Designing a Binder for the Greasy, Charged Face of a Sigma-70 Region 4 Domain

How do you hold on to a surface that is part oil and part charge? The target is an RNA polymerase sigma-70 region 4 domain-containing protein from Peptostreptococcaceae. In sigma factors, region 4 is best known for recognizing the promoter's −35 element.

The site is mostly helical. Target residues I8, I104, V105, I115 and Y119 offer greasy or aromatic surface. Among them sit positive charges (K9, R97, K106, R122) and negative ones (E12, and E103 in a loop). A binder must cover the greasy parts while placing each charge beside an opposite one.

The target sequence: MTEEMTDIKKMEELFKKYRMLKNEIEGINISIKHIGQRGMEYSGMPQATGISDKVQKNYNELEKLKREKFDKEIEIEQVDNMLKLLTEEEYKIIKLRYFDQLEIVKVASKTNMHINTYYNKRAIIFDKIIPYAKYFKLIK

The starting binder is a 70-residue minibinder, and two of its helices face the target. In helix 1, M15 sits against I8, R16 and E19 work around Y119 and R122, L20 covers I115 and Y119, and D23 reaches R97 and the 103–104 stretch. In helix 2, E31, E34 and I35 lie along V105, E31 also pairs with K106, A38 rests on I115, and S41 bonds to N116.

The starting binder sequence: MSEEEIEELVADLFMRVGELVEDAKNATPEERKEIREAAESILAQMEQLVREGKADESDLDEMRAIVEQI

This is the structural model for those sequences.
Amino acid sequence: MTEEMTDIKKMEELFKKYRMLKNEIEGINISIKHIGQRGMEYSGMPQATGISDKVQKNYNELEKLKREKFDKEIEIEQVDNMLKLLTEEEYKIIKLRYFDQLEIVKVASKTNMHINTYYNKRAIIFDKIIPYAKYFKLIK
Amino acid sequence: MSEEEIEELVADLFMRVGELVEDAKNATPEERKEIREAAESILAQMEQLVREGKADESDLDEMRAIVEQI
């Protein structure tokens, strides 16, 4: 059929990525904490051969993780700002479907709509946010 | 409706049916019934497109096969 994903499919992949980014940031926070604990152990050790190398490697690892975290946080902020274009009802639909990962029938039930109405509302939502996503290159 | 708009509509209908198939895997019997009803509604839209000459009979055959997974 087509070699390129539809814009709707691209938005769905963006929301999956958004959720993964949050988990990845939590993982980075855990690693940063462990690096901090390891650095405290090094500072308490005698000035033996090799300690300065371990301190430098520890610092380099920390710097890399901080840059990775920063880049992920920027993307999350852009998605959060994009979602501000939505009404409260529209945001609830996105949250239930893509962040809470409920099946469409459950999303429809929790928002008192038929499944076919869900698809109509999804189209309206994506018409609002796709232009933002393209402009800021959150999708291609 | 342009040829591109028709292609996008057909692609959207297939995507919707695929989502329903996936959701049906963990659905209760009551939920599966609702999912199948929605899939049949989408299939009816494809049937209409074929009647209008906007989609091929092969597209309809493929969609029927997908709906059977529900």

Everything below, structures and outcomes alike, is computed, with binding predicted from a model's own scoring of the interface; nothing has been measured. Each trial changes the parent, meaning the best design so far, and a change is kept only if it comes out ahead.

Trial 1. What happens when two binder residues change together, M1P at the N-terminal loop and E57Q in helix 3? Prediction: the pair is helpful, and the modelled interface improves. Both changes carry forward. Neither position has a steady contact with the target before or after, and the binder's D12 even loses its salt bridge with the target's R122. The contacts therefore don't explain the gain, and nothing here says which change matters.

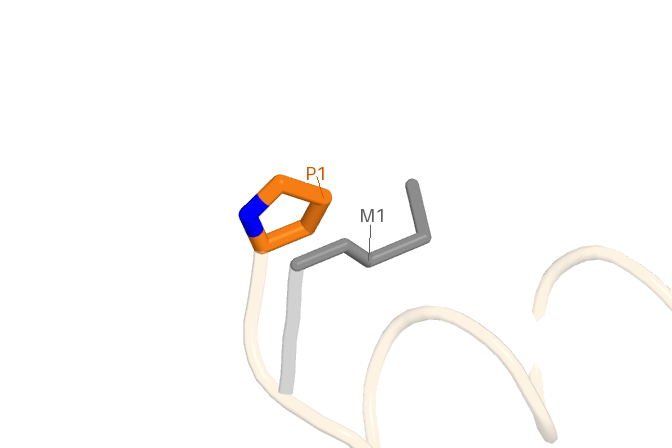
Close-up of M1P, with the old side chain in gray and the new one in orange; no target residue (blue) is close enough to be drawn. Here and below, any dashes link polar atoms that lie close in one sampled model; only those that persist from model to model count as bonds in the text.

Trial 2. Can helix 1 take a charge at M15E while helix 2 takes a shorter acid at E31D? Prediction: the pair is harmful, and the parent stays. M15 lies against the target's I8; E15 gives that up for slight contact with T6 and K9. D31 keeps both of E31's contacts, with V105 and K106. The loss of greasy contact at 15 is a plausible reason, but the two changes were made together, so the blame can't be assigned with certainty.

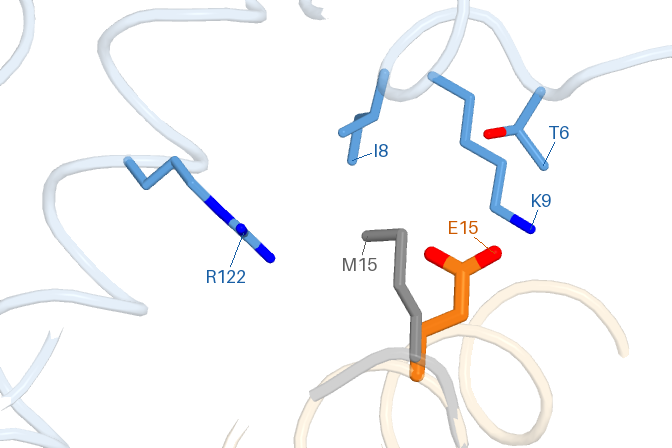
Close-up of M15E beside target residues T6, I8, K9 and R122.

Trial 3. Would an aromatic ring serve helix 1 better than a leucine, in the change L20Y? Prediction: it is strongly harmful, and the design falls far behind the parent, which stays. L20 nestles against the target's I115 and Y119. With Y20 the model no longer settles on a credible placement, so there are no new contacts to trust. Tyrosine is larger and more polar than leucine, and the spot may not accommodate it.

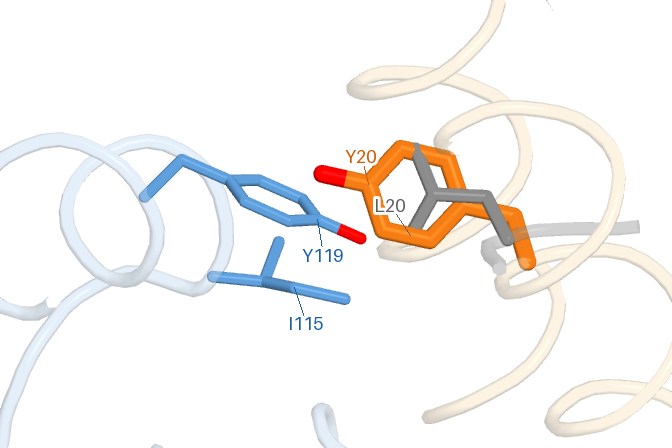
Close-up of L20Y beside target residues I115 and Y119.

Trial 4. What if the methionine in helix 1 becomes another greasy residue of similar size, M15L? Prediction: the change is helpful; the design comes out ahead and becomes the new parent. M15 touches the target's I8, while L15 covers I8 and also lies along K9. The likely reason is that leucine keeps the greasy character this spot uses and finds slightly more surface to cover.

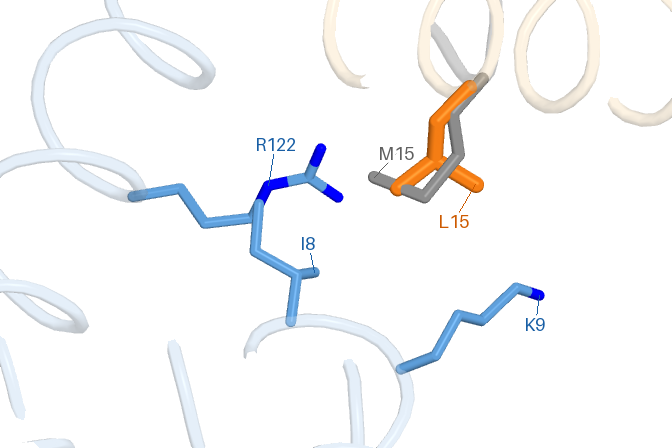
Close-up of M15L beside target residues I8, K9 and R122.

Trial 5. Is there room to grow the small alanine in helix 2, with A38V? Prediction: the change is very harmful, and the parent stays. A38 sits directly on the target's I115. Once valine replaces it, the model loses confidence in how the two proteins dock. Valine is just as greasy as alanine, so the likelier problem is its extra bulk.

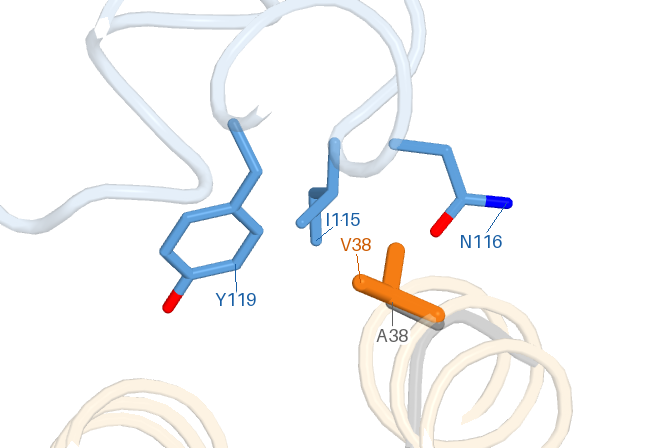
Close-up of A38V, laid onto the earlier design's pose, beside target residues I115, N116 and Y119.

Trial 6. Can position 20 in helix 1 carry a positive charge, through L20R? Prediction: no, the modelled interface deteriorates badly, and the parent stays. L20 covers the target's I115 and Y119, and no reliable docking survives the swap to R20. A long, charged side chain is probably a poor replacement where the neighbors are an isoleucine and a tyrosine.

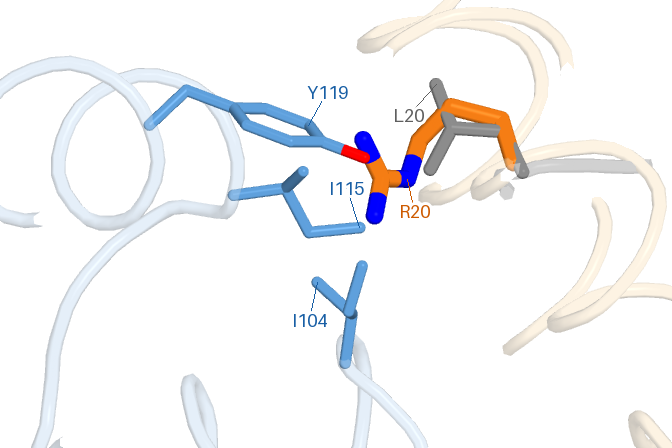
Close-up of L20R, laid onto the earlier design's pose, beside target residues I104, I115 and Y119.

Trial 7. Does it matter if the acid in helix 1 grows slightly longer, D23E? Prediction: it does; the design comes out behind, and the parent stays. Yet the listed contacts are identical. Both D23 and E23 lie against the target's E103 and I104, bond to the backbone of I104 and V105, and sit near the like charge of E103. The contacts don't explain the loss.

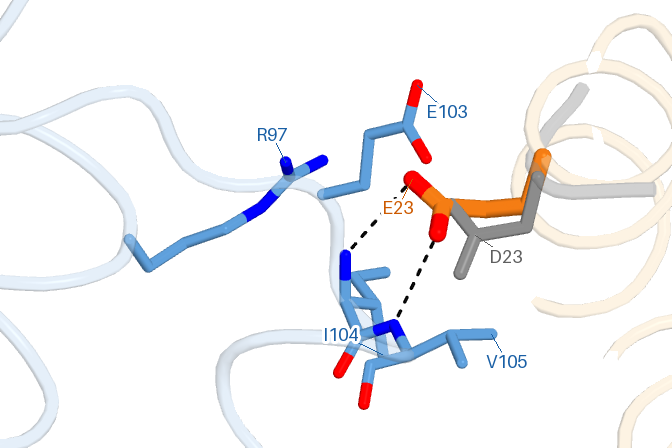
Close-up of D23E beside target residues R97, E103, I104 and V105.

Trial 8. If the alanine in helix 2 is swapped for a leucine, A38L, does the extra greasy surface pay off? Prediction: the change is very harmful, and the parent stays. A38 rests on the target's I115, and with L38 there is again no docking the model trusts. As with valine at this position, the added size is the probable trouble, since leucine's greasy character should suit an isoleucine neighbor.

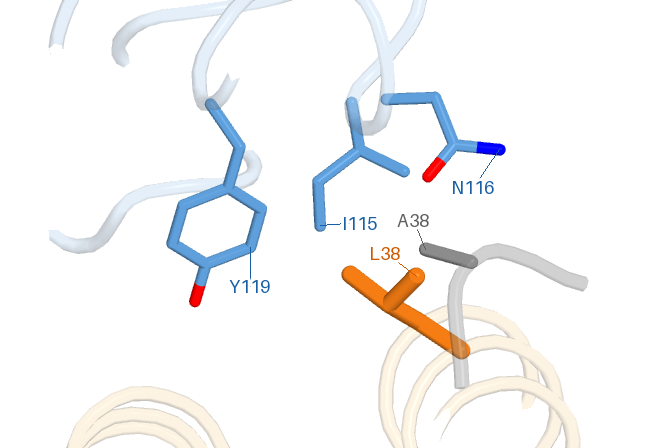
Close-up of A38L beside target residues I115, N116 and Y119.

Trial 9. What do two uncharged, greasy replacements do together, L20M in helix 1 and E31L in helix 2? Prediction: they are strongly harmful as a pair, and the parent stays. L20 covers the target's I115 and Y119, while E31 lies along V105 and forms a salt bridge with K106. Neither new residue has a dependable placement. L31 cannot pair with K106, which may contribute, but this trial can't separate that from the change at 20.

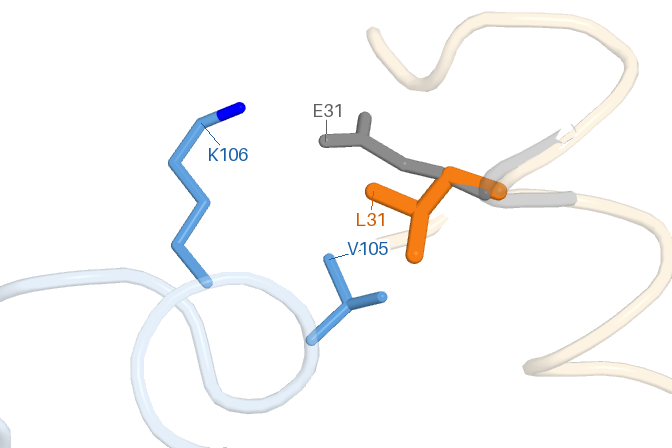
Close-up of E31L, laid onto the earlier design's pose, beside target residues V105 and K106.

Trial 10. Can helix 2 keep its negative charge on a shorter side chain, with E31D alone? Prediction: the change is harmful, and the parent stays. D31 still pairs with the target's K106, but it loses E31's contact with V105 and comes near the like charge of E103. Elsewhere, the binder's D23 loses its contact with I104 and its bond to the backbone of V105. Aspartate's shorter reach may be why charge alone doesn't suffice.

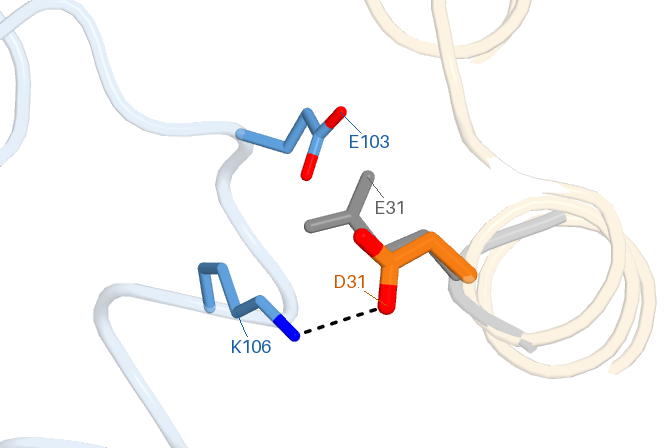
Close-up of E31D, with the old binder laid onto the new pose, beside target residues E103 and K106.

Trial 11. With leucine now at position 15 of helix 1, what does an acid do there, in L15E? Prediction: the modelled interface deteriorates, and the parent stays. L15 lies on the target's I8 and K9. E15 gains a salt bridge with K9 but leaves I8 uncovered. The inference is that one new charge pair doesn't repay the lost greasy contact.

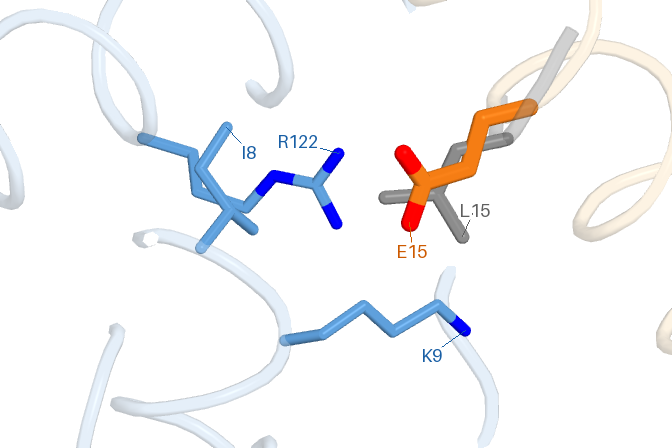
Close-up of L15E beside target residues I8, K9 and R122.

Trial 12. What if helix 2 keeps a polar residue but drops the charge, E31N? Prediction: the change is harmful, and the parent stays. E31 touches the target's V105 and pairs with K106; N31 makes no steady contact at all. The binder's D23 also loses its hold on I104. Asparagine is shorter and uncharged, so it cannot form the salt bridge, which probably accounts for part of the loss.

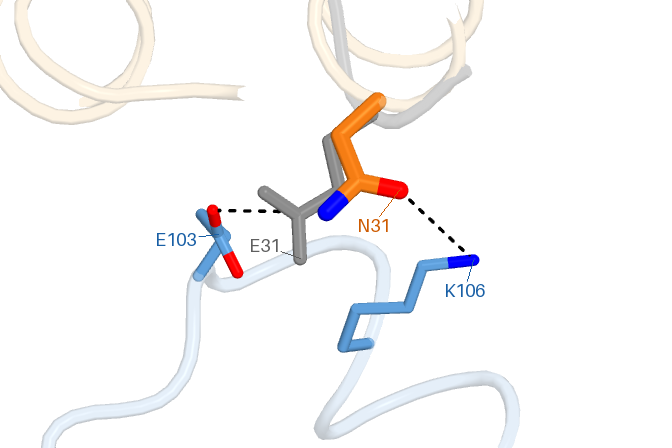
Close-up of E31N, with the old binder laid onto the new pose, beside target residues E103 and K106.

Trial 13. Could a greasy residue replace the acid further along helix 2, with E34L? Prediction: the change is helpful, and the design becomes the new parent. In the parent, E34 only grazes the target's V105 and I115, whereas L34 sits firmly on V105. An H-bond from the binder's S41 to N116 also appears. Leucine is likely the better match for a greasy valine, especially as E34 had no charge partner.

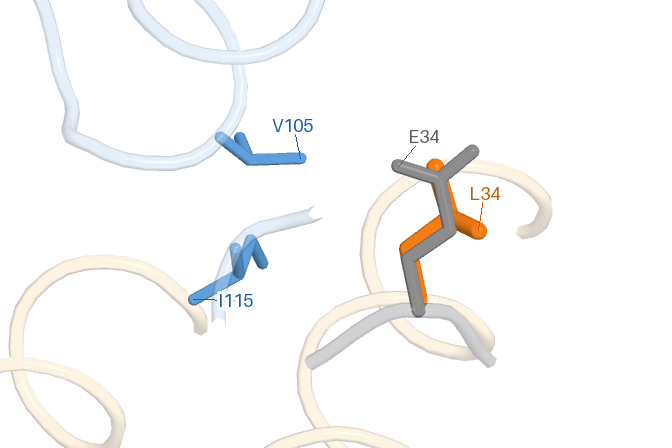
Close-up of E34L beside target residues V105 and I115.

Trial 14. What follows from removing two acids at once, D23K in helix 1 and E31V in helix 2? Prediction: the pair is strongly harmful, and the parent stays. D23 had held E103, I104 and the backbone of V105, and E31 had held V105 and K106. Now the binder docks elsewhere on the target: K23 pairs with D71 and touches I74, while V31 meets I74, E77 and Q78. Reversing the charge at 23 may favor this move, but the two changes can't be separated.

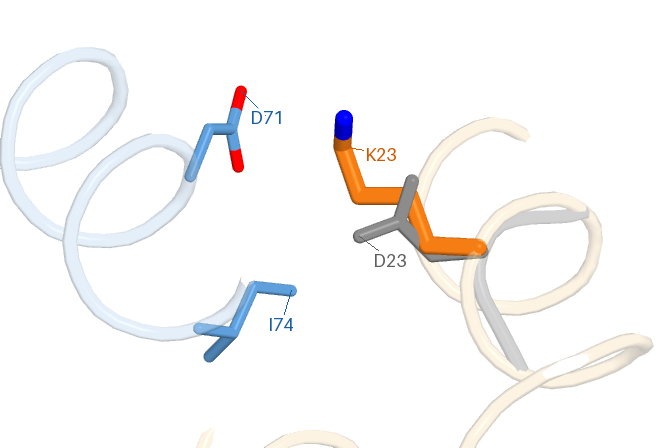
Close-up of D23K, with the old binder laid onto the new pose, beside target residues D71 and I74.

Trial 15. Does the longer acid in helix 1, D23E, fare differently now that the parent carries L34? Prediction: this time it is harmless, roughly level with the parent, which stays. E23 keeps every contact D23 makes with the target's E103, I104 and V105, though it also sits near the like charge of E103. That agrees with a level result, but doesn't explain why the same change came out behind on the earlier parent.

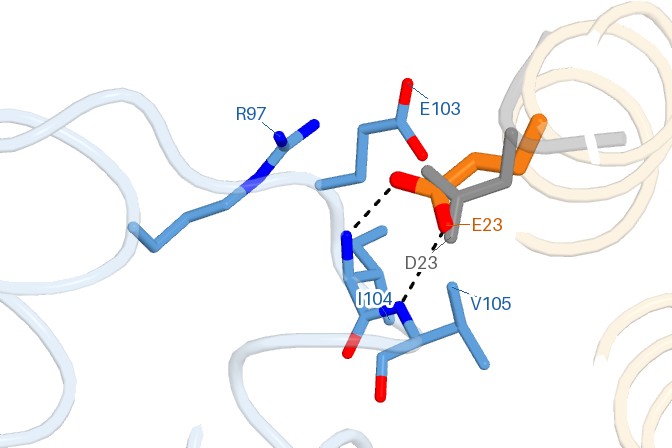
Close-up of D23E on the L34 parent, beside target residues R97, E103, I104 and V105.

Trial 16. Can a histidine stand in for the acid in the middle of helix 1, E19H? Prediction: the change is very harmful, and the parent stays. E19 does several jobs: it forms a salt bridge with the target's R122, an H-bond with Y119 and a contact with I104, despite the like charge of E12 nearby. With H19 no trustworthy docking remains. Histidine has no negative charge to offer R122, a likely part of the problem.

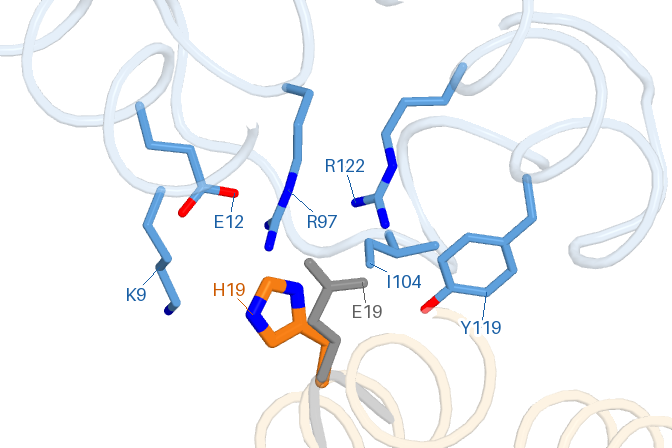
Close-up of E19H, laid onto the earlier design's pose, beside target residues K9, E12, R97, I104, Y119 and R122.

Trial 17. What if both helices lose a charge, through R16Q in helix 1 and E31M in helix 2? Prediction: the pair is strongly harmful, and the parent stays. R16 lies against the target's Y119 and H-bonds to it through its own backbone; E31 touches V105 and pairs with K106. The model finds no convincing pose for the double variant. M31 can't replace the salt bridge, but how much Q16 contributes is unknown.

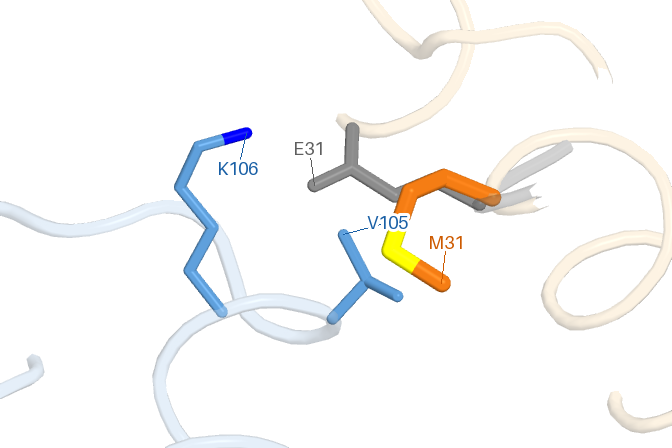
Close-up of E31M, laid onto the earlier design's pose, beside target residues V105 and K106.

Trial 18. Can D23E in helix 1 be joined by S41G, which strips a side chain from helix 2? Prediction: the pair is harmless, about level with the parent, which stays. E23 again keeps D23's contacts with the target's E103, I104 and V105. G41 has no side chain to bond with, so the H-bond from S41 to N116 disappears. That bond seems to add little to the prediction.

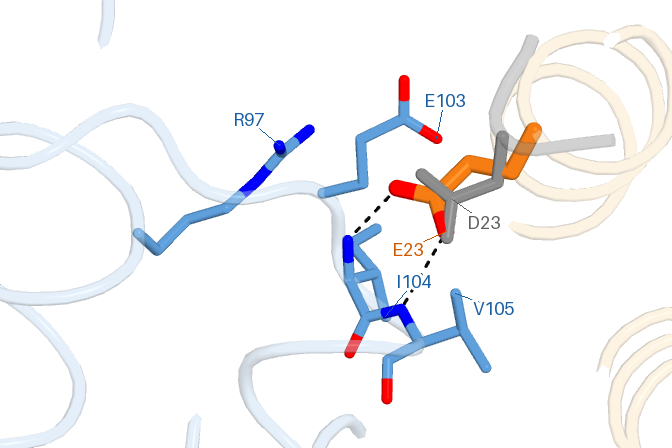
Close-up of D23E, from the trial that also carries S41G, beside target residues R97, E103, I104 and V105.

The overall best is therefore the parent set in trial 13, which carries M1P, E57Q, M15L and E34L. Its predicted improvement over the starting binder is large, and the model is confident in its interface.

The final binder sequence: PSEEEIEELVADLFLRVGELVEDAKNATPEERKLIREAAESILAQMEQLVREGKADQSDLDEMRAIVEQI

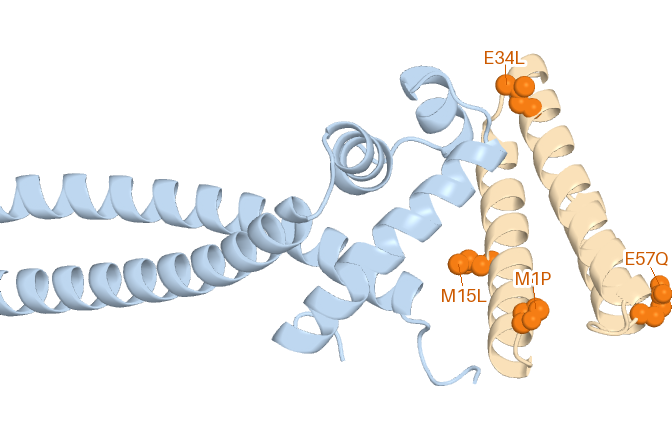
The whole final complex, with the target in pale blue, the binder in pale orange, and the side chains that differ from the start shown as orange spheres.

What does this target want from a binder? The predictions favor greasy side chains over its greasy patches, with acids kept where they meet positive charge. At binder position 15, leucine beats methionine against I8, and glutamate falls behind even when it pairs with K9. At position 34, leucine suits V105 better than glutamate. Position 20 favors leucine against I115 and Y119: tyrosine and arginine each fail badly alone, while methionine was tried only alongside another change.

Size matters as much as greasiness. Position 38 favors a small alanine over I115, and both valine and leucine are predicted to be very costly there.

Among the acids, E19 appears valuable for reaching R122, Y119 and I104 together, although histidine is the only substitute tried. Position 31 favors glutamate, which is long enough to touch V105 and charged enough to pair with K106. Aspartate and asparagine each come out behind alone; leucine, valine and methionine appear only in failed pairs, so their own cost is uncertain. Position 23 favors an acid, with aspartate the safer choice: glutamate ranges from harmful to harmless depending on the parent, and lysine was tested only in a pair that docked elsewhere.

Some questions stay open. R16 was never changed alone, the S41 bond looks dispensable, and the benefit of M1P with E57Q has no explanation in the contacts. The things to avoid, on these predictions, are bulk at 38, charge at 15 or 20, and the loss of the acids at 19 and 31.